Scientist: The target is photosystem reaction center subunit H from a Halobacteriales archaeon, possibly just one domain of it, and the binder is a nanobody. Residues are numbered sequentially along each chain.
Target sequence: MTDILAQNLIEKGVMRNDGKEMGTLENITVDLQTGKLESIVVRPKEDIVQSDFEGYDKNSEGNFLVPVGLVESVTDNIMVKDIKELMS
Starting nanobody: QVQLVESGGGLVQPGGSLRLSCAASRSILSSILVGWYRQAPGKERESVASHINRSGIKYADSVKGRFTISRDNAKNTVYLQMNSLKPEDTAVYYCTTIARSDLERSWGQGTQVTVSS

Modelled complex:
Amino acid sequence: MTDILAQNLIEKGVMRNDGKEMGTLENITVDLQTGKLESIVVRPKEDIVQSDFEGYDKNSEGNFLVPVGLVESVTDNIMVKDIKELMS
Amino acid sequence: QVQLVESGGGLVQPGGSLRLSCAASRSILSSILVGWYRQAPGKERESVASHINRSGIKYADSVKGRFTISRDNAKNTVYLQMNSLKPEDTAVYYCTTIARSDLERSWGQGTQVTVSS
């Protein structure tokens, strides 16, 4: 597993594995009780199709809160799973 | 690590009602999914009701209109209201959660629901 500095992730594109563009990474949250990373904060792409991204929580600024467990890989982009996969 | 304890199971006649409760050892706000599964003898465990994030509620077709999932975040408790119970609802009911941080699923020990005349 390769470590990466959090500052190097800022402004990376965030995409779902199905090819839908979600936005750009703005920040990462931490669960203070466990010290574990909890969510990535994603600033939505301009002209995003809202119905494609139902089910994700948003913060007060309108950014998505995507659980870090949905992050599948980090390459040129941060690749995330569809949250609907948790319903099965 | 979340510990889950179910209660409220029992023996009930067809057409009756039960309310199951699931007490969590830690805030259920740290869970992306809370839900209920059941397993009848000789059958695979099946999803009954799930509550994902703020707005996502899904029921199995066999329980729609009869069962209602709800939660009380202040009490760290998830509920399943079961109405119009049928013999085919007889099963062990398990509470489950999925954590936001790593998608780890936790299970309760289960509570028996028996619907019989």
How does the starting design sit on the target?

Colleague: The prediction doesn't settle that. It gives no trustworthy placement, so we can't say which residues touch. Every structure and every verdict on binding here comes from computation, not from an experiment.

Scientist: Then take L103F, in the third binding loop, CDR3. The contacts of L103 are unknown. Should this replacement be avoided?

Colleague: Not necessarily; it is predicted to be neutral, and the starting design stays the best so far. F103 has no reliable placement either. Both side chains are greasy, the ring being larger, but without a settled pose the contacts can't explain the result.

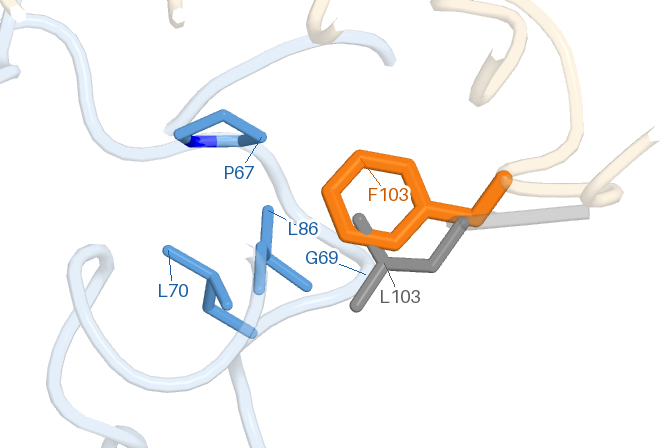
L103F in close-up, with the old side chain gray, the new one orange and the target's P67, G69, L70 and L86 blue. The close-ups each come from a single predicted structure, whose polar contacts are dashed; only those that persist from model to model count as bonds in the text.

Scientist: Next is S30Y, in CDR1, again with no known contacts for the old residue. Does it tend to improve or spoil binding?

Colleague: It seems to do neither: predicted binding is about the same, and S30 stays. Tyrosine brings an aromatic ring where serine has only a small hydroxyl group, but the pose remains unsettled, so there is no contact to credit or blame.

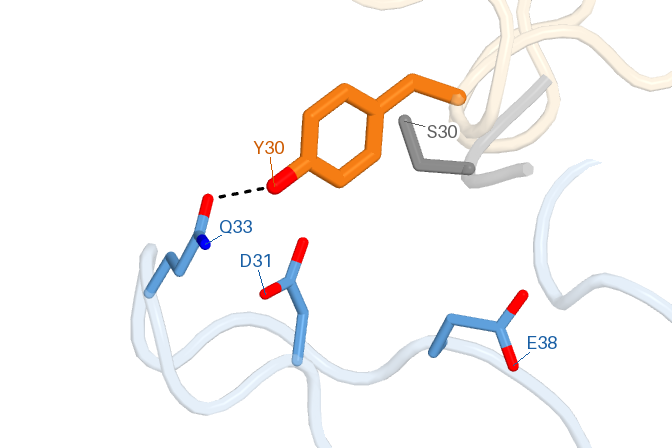
S30Y in close-up, with the target's D31, Q33 and E38.

Scientist: Now two replacements together, L33W in CDR1 and L103F in CDR3. Neither leucine has a known contact. What outcome for binding would you anticipate?

Colleague: A decline, by the prediction, so neither is kept. L103F alone came out neutral, which points towards L33W or the pairing. The placement is still unclear, so the contacts don't show why.

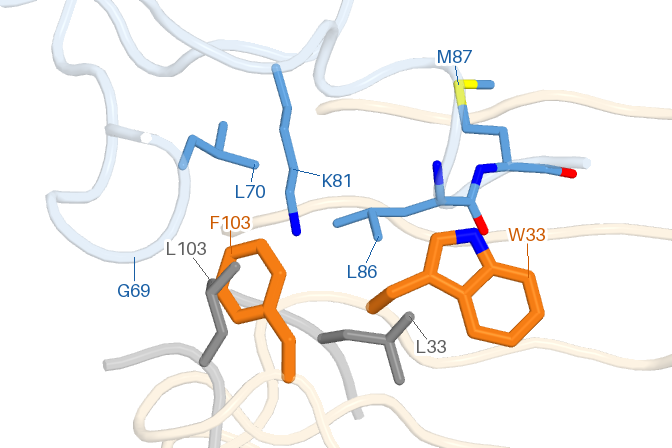
L33W and L103F in close-up, with the target's G69, L70, K81, L86 and M87.

Scientist: Consider G56L in CDR2. Glycine has no side chain to offer, and its surroundings are unknown. If we introduce it, should we expect the binder to improve?

Colleague: Yes, and by a wide margin in the predictions. It becomes the best design so far, and the pose is now clear enough to read. L56 lies against the target's E54, G55, K84 and M87. Probably the gain comes from a greasy side chain covering a surface that glycine left bare.

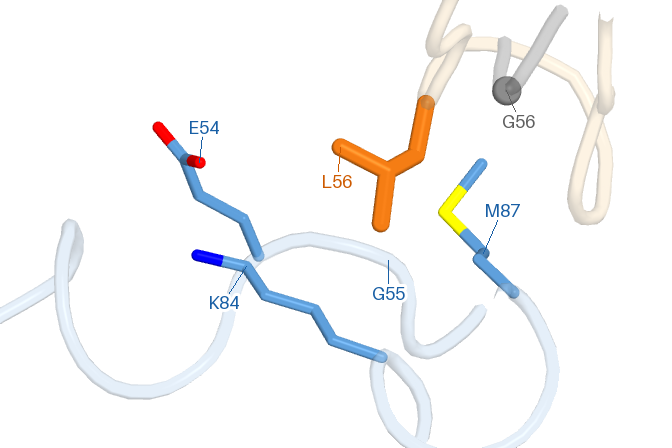
G56L in close-up, with the target's E54, G55, K84 and M87.

Scientist: With that pose in hand, take R54K in CDR2. R54 only grazes the target's D57. Explain how the replacement changes binding.

Colleague: It leaves predicted binding as it is, and R54 stays. K54 has no lasting contact with the target, while the binder's I52 now also touches the target's G55. The charge is unchanged and the old contact was slight, so little was at stake.

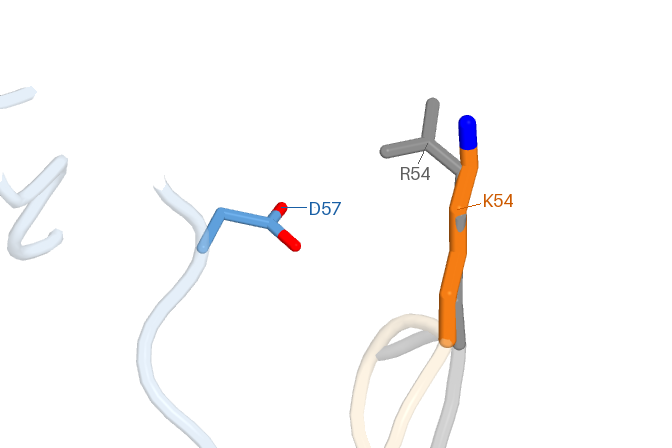
R54K in close-up, with the target's D57.

Scientist: Next door is I52Y, also in CDR2. I52 rests against the target's I83 and M87. Should it be avoided?

Colleague: Yes, predicted binding drops sharply, and I52 stays. Y52 touches the target's L86 and M87 but gives up I83. Around it, the binder's L56 loses K84, S50 loses M87, and Y37 loses its hydrogen bond to the backbone of S88. A bulkier, more polar side chain probably disturbs this greasy patch.

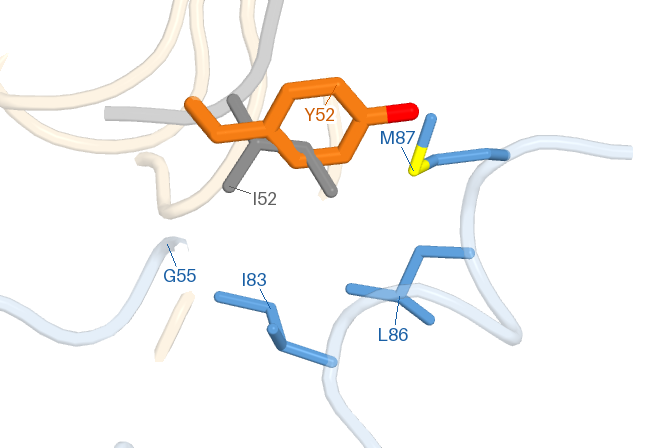
I52Y in close-up, with the target's G55, I83, L86 and M87.

Scientist: Now a CDR3 pair, L103V with R105Y. L103 touches the target's G69, L70 and L86, and the side chain of R105 hydrogen-bonds to the backbone of L86. Does the pair tend to improve or spoil binding?

Colleague: It tends to spoil it, according to the predictions, so neither is carried forward. V103 keeps only G69, and Y105 just brushes L86 without the hydrogen bond. Less greasy contact and a lost polar one could both matter, but the pair can't separate them.

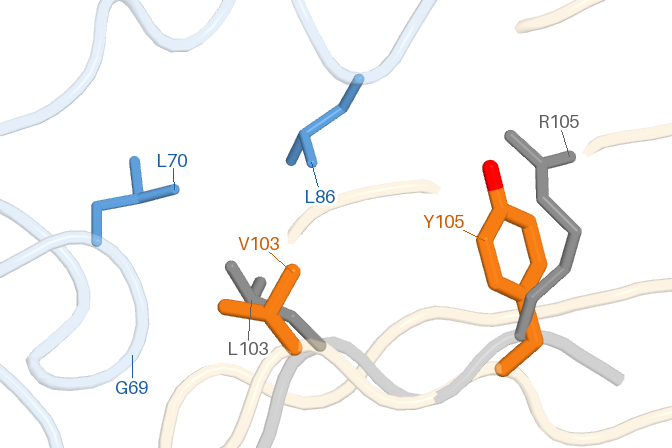
L103V and R105Y in close-up, with the target's G69, L70 and L86.

Scientist: Then L103V by itself, starting from the same contacts with G69, L70 and L86. What outcome would you anticipate?

Colleague: Essentially no change in predicted binding; L103 stays. V103 holds G69 and L86 and loses only L70, so a slightly shorter greasy side chain seems tolerable. That makes R105Y, or its combination with L103V, the likelier source of the previous decline.

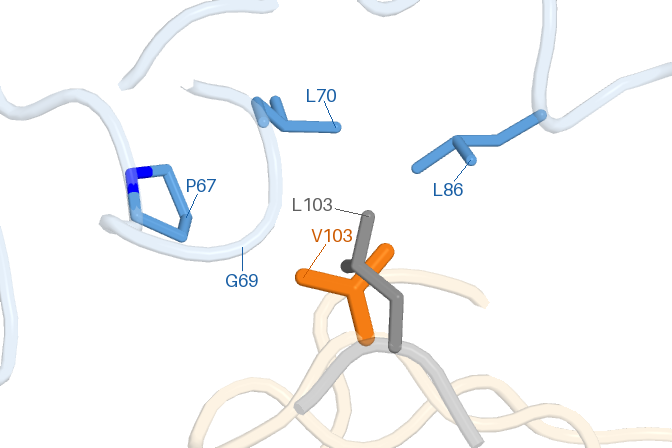
L103V in close-up, with the target's P67, G69, L70 and L86.

Scientist: Another pair: I32W in CDR1 and R54Y in CDR2. I32 lies against the target's P67, I83 and L86, while R54 grazes D57. Should we expect the binder to improve?

Colleague: No, the predictions show a steep decline, and both old residues stay. The pose itself is no longer reliable, so there are no new contacts to read. Tryptophan may be too large for the place I32 fills, but the two replacements aren't separated.

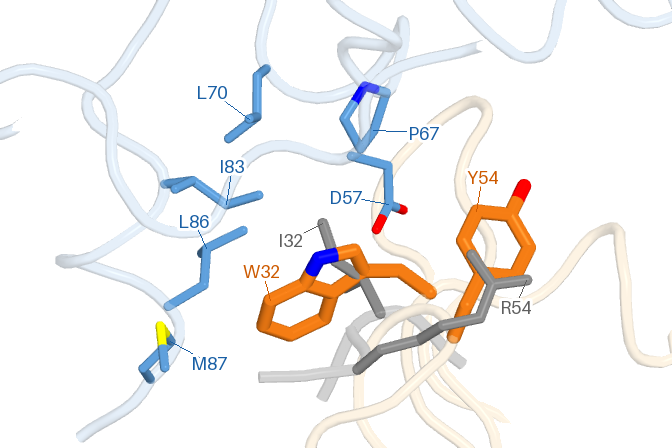
I32W and R54Y in close-up, with the target's D57, P67, L70, I83, L86 and M87.

Scientist: Two in CDR2: S50N and N53A. S50 touches the target's M87. N53 touches D57, and its side chain hydrogen-bonds to the backbone of G55. How does the pair change binding?

Colleague: It erodes predicted binding, so the best design so far is unchanged. N50 still touches M87, whereas A53 only skims G55 and D57. Alanine can't make a side-chain hydrogen bond, which may explain the loss, though S50N isn't ruled out.

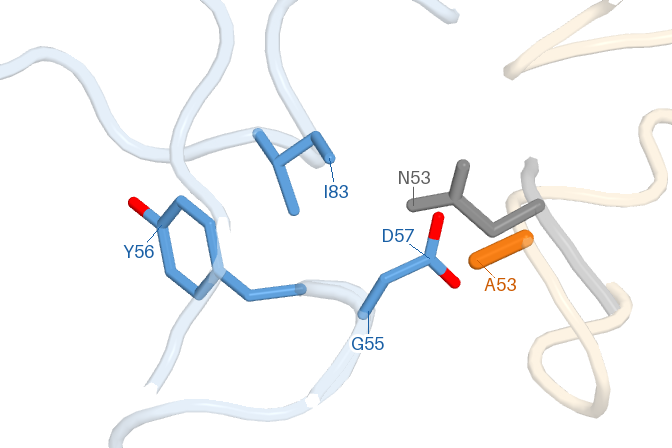
N53A in close-up, with the target's G55, Y56, D57 and I83.

Scientist: Next, I32L in CDR1 with R100Y in CDR3. I32 touches the target's P67, I83 and L86. R100 touches P67 and forms a salt bridge with D57. Should this pair be avoided?

Colleague: Not necessarily; it is predicted to be neutral, and neither is carried forward. L32 keeps all three contacts. Y100 gives up the salt bridge but touches E38 and P67 and hydrogen-bonds to S39. One polar contact seems to be traded for another.

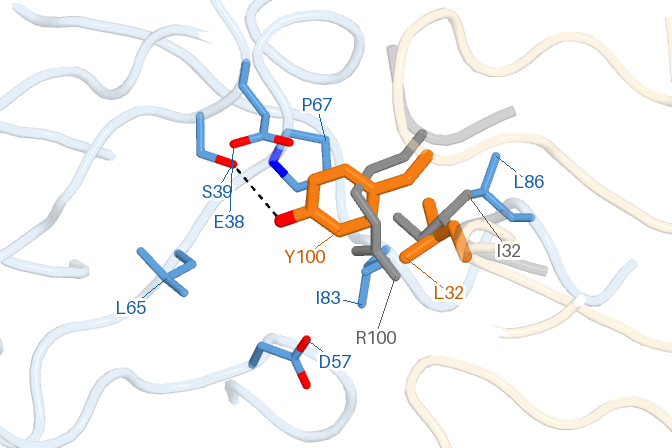
I32L and R100Y in close-up, with the target's E38, S39, D57, L65, P67, I83 and L86.

Scientist: Back to CDR1 with L33F. L33 sits against the target's L86 and M87. Does phenylalanine tend to improve or spoil binding there?

Colleague: It tends to spoil it in the predictions, and L33 stays. F33 touches the same two residues, but the binder's L103 loses L86. The larger ring may crowd its neighbors.

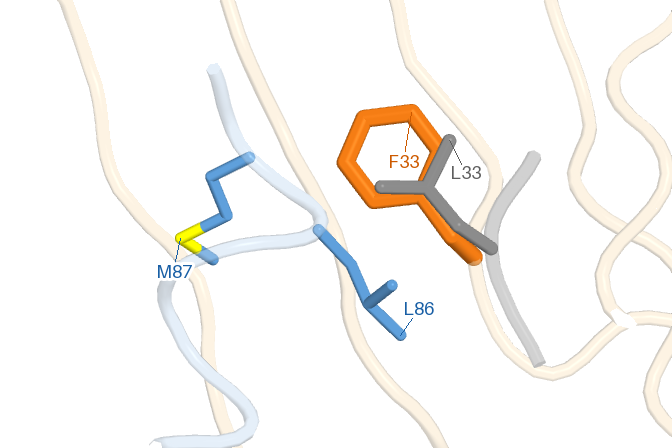
L33F in close-up, with the target's L86 and M87.

Scientist: And L33W together with S50A in CDR2? L33 touches the target's L86 and M87, and S50 touches M87. What would you anticipate?

Colleague: A decline in predicted binding, with neither kept. W33 holds L86 but not M87, and A50 has no lasting contact. The binder's Y37 also loses its hydrogen bond to the backbone of S88, and L56 loses K84. Tryptophan's bulk is a plausible cause, but the pair leaves the blame shared.

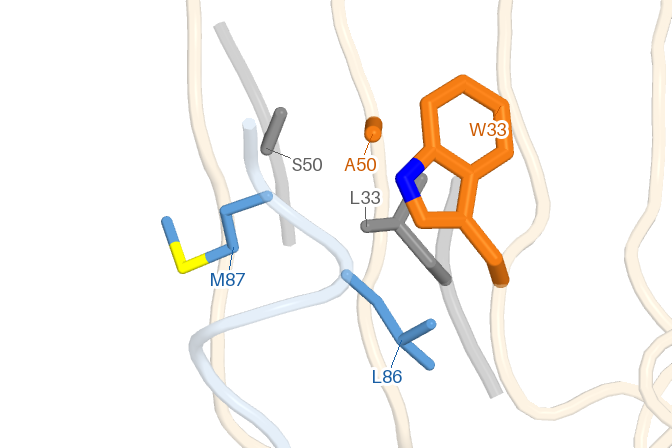
L33W and S50A in close-up, with the target's L86 and M87.

Scientist: Now N53R in CDR2 with R100Y in CDR3. N53 touches the target's D57 and hydrogen-bonds to the backbone of G55; R100 touches P67 and has the salt bridge with D57. Should we expect the binder to improve?

Colleague: Yes, improvement is predicted, and this pair gives the best design so far. R53 now forms a salt bridge with D57, while Y100 touches E38 and P67 and hydrogen-bonds to S39. Perhaps R53 supplies the positive charge beside D57 that R100 no longer does, though N53R wasn't tried alone.

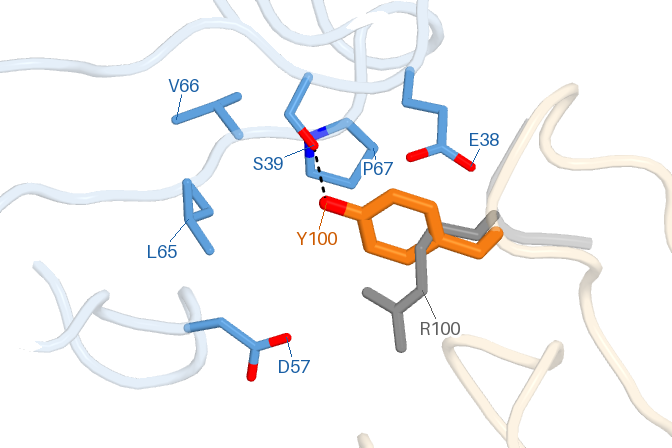
R100Y in close-up, with the target's E38, S39, D57, L65, V66 and P67.

Scientist: On that design, R54S in CDR2 comes with D102S in CDR3. R54 grazes the target's D57, and D102 has no lasting contact. How does the pair change binding?

Colleague: It boosts predicted binding, so both are carried forward. The side chain of S54 hydrogen-bonds to the backbone of G55, and S54 also touches D57. S102 still contacts nothing lasting. A small polar residue seems to suit position 54, but a contribution from D102S can't be excluded.

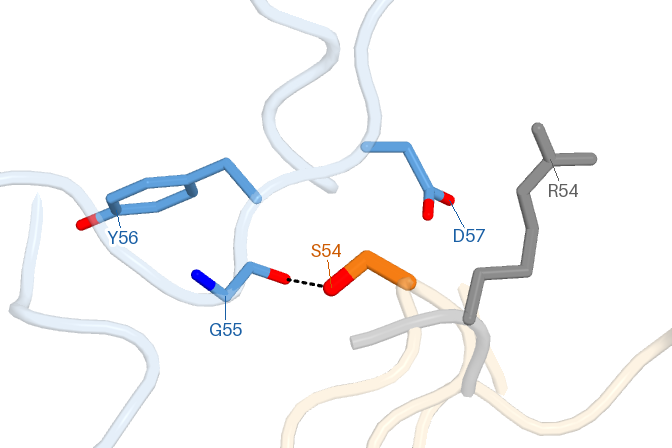
R54S in close-up, with the target's G55, Y56 and D57.

Scientist: Consider I52L in CDR2. I52 now touches the target's G55, I83 and M87. Should it be avoided?

Colleague: No, it is predicted to strengthen binding, and L52 joins the best design so far. L52 touches the same three residues, and the binder's S54 now touches G55 too. Leucine and isoleucine are equally greasy and differ only in shape, so the contacts hardly explain the gain.

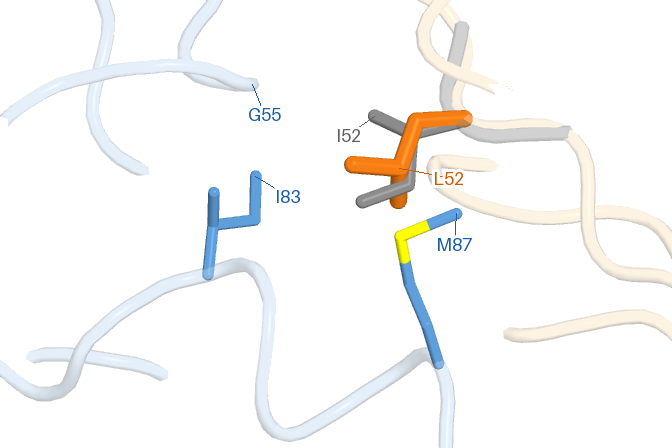
I52L in close-up, with the target's G55, I83 and M87.

Scientist: Then L33Q in CDR1 with L56I in CDR2. L33 touches the target's L86 and M87; L56 touches E54, G55, K84 and M87. Does the pair tend to improve or spoil binding?

Colleague: It tends to spoil it, by the predictions, and both leucines stay. The side chain of Q33 hydrogen-bonds to the backbone of L86, but the binder's R105 loses its own hydrogen bond there. I56 keeps only M87. Polar glutamine probably suits a greasy spot poorly, though L56I may share the blame.

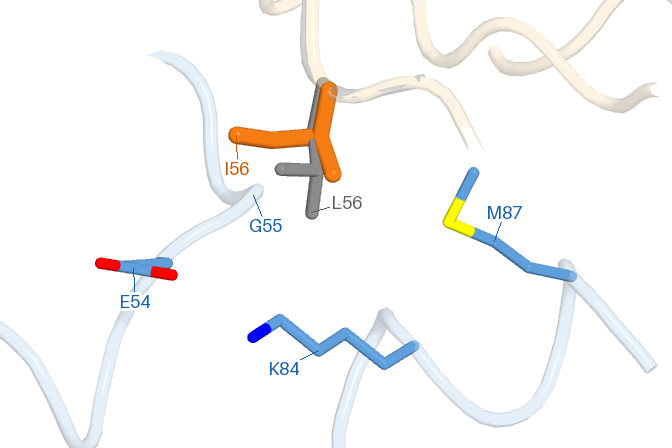
L56I in close-up, with the target's E54, G55, K84 and M87.

Scientist: What about L33W alone, with L33 still against the target's L86 and M87? What outcome would you anticipate?

Colleague: A large decline in predicted binding, so L33 stays. W33 touches both residues and even hydrogen-bonds to the backbone of L86, but R105 loses its hydrogen bond to that backbone. The bulky ring system may push CDR3 aside. Here the fall belongs to L33W alone.

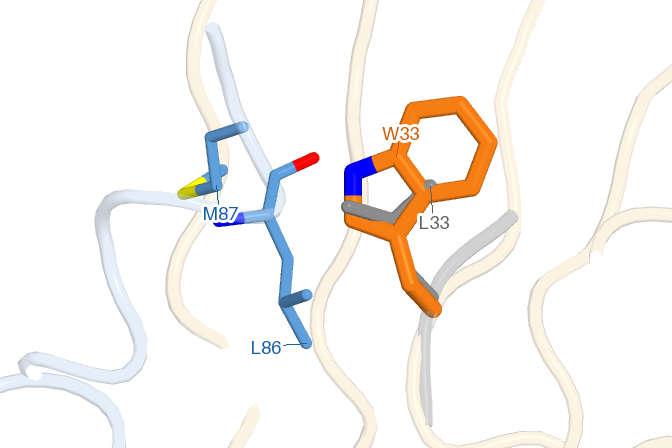
L33W in close-up, with the target's L86 and M87.

Scientist: Last, S54N in CDR2. S54 touches the target's G55 and D57, its side chain hydrogen-bonds to the backbone of G55, and its own backbone hydrogen-bonds to D57. Should we expect the binder to improve?

Colleague: No, a decline is predicted, and S54 stays. N54 merely grazes D57, and both hydrogen bonds are gone. Asparagine is polar too, so its larger size is the likelier problem.

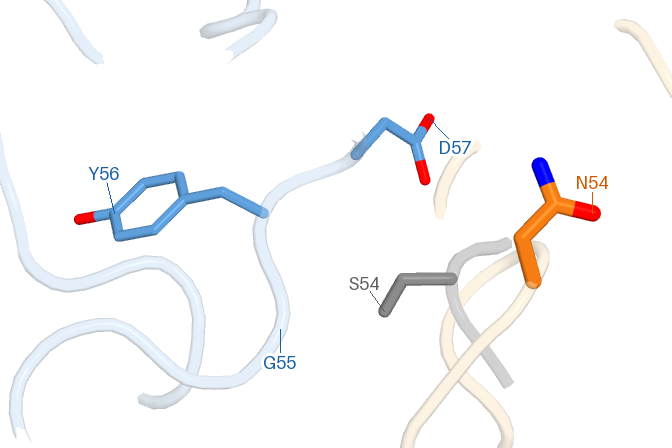
S54N in close-up, with the target's G55, Y56 and D57.

Scientist: So which design ends up as the best overall?

Colleague: The one carrying G56L, N53R, R100Y, R54S, D102S and I52L. It is predicted to bind far better than the starting design, with a confident pose.
Final nanobody: QVQLVESGGGLVQPGGSLRLSCAASRSILSSILVGWYRQAPGKERESVASHLRSSLIKYADSVKGRFTISRDNAKNTVYLQMNSLKPEDTAVYYCTTIAYSSLERSWGQGTQVTVSS

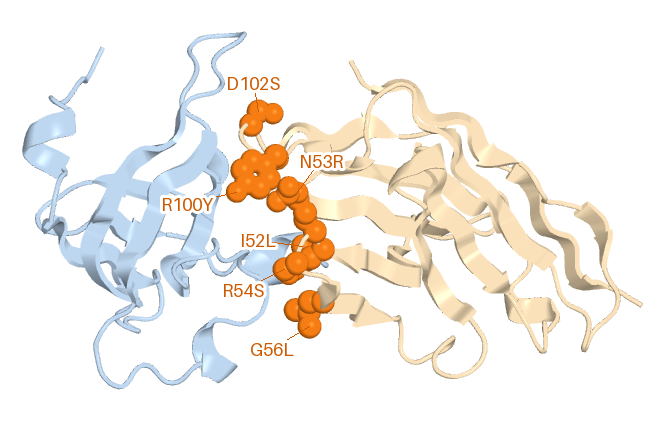
The whole final complex, with the target pale blue, the binder pale orange and the side chains that differ from the start as orange spheres.

Scientist: What does this target want from a binder?

Colleague: The predictions favor a greasy center with polar contacts around it. At the center, the binder's I32, L33, L52, L56, I98 and L103 cover the target's P67, L70, I83, L86 and M87. Leucine at 56 brings the largest gain. Position 33 is the strictest: phenylalanine and tryptophan each do worse alone, and glutamine does worse alongside L56I. Position 52 favors leucine over isoleucine and rejects tyrosine. Position 103 tolerates valine, and leucine at 32 appears acceptable, though it was tried only with R100Y.

Scientist: And around that center?

Colleague: Near the target's D57, the predictions favor arginine at 53, with the caveat that it arrived with R100Y. Position 54 wants something small and polar: serine beats asparagine. Tyrosine at 100 suits the edge formed by E38, S39 and P67, at least when R53 is there to meet D57. R105 looks worth keeping for its hydrogen bond to the backbone of L86, and so does Y37, untested, for its bond to the backbone of S88.

Scientist: What should be avoided?

Colleague: Large aromatic side chains at 33 and 52, and probably tryptophan at 32, although that one was tried only with R54Y. Aromatic residues aren't bad everywhere, as Y100 shows; they seem to fit the edge better than the center. Be wary, too, of trading away the polar contacts at 53 and 105, where the evidence comes from paired replacements. All of this is what the predictions favor; whether any of these designs really binds is unknown.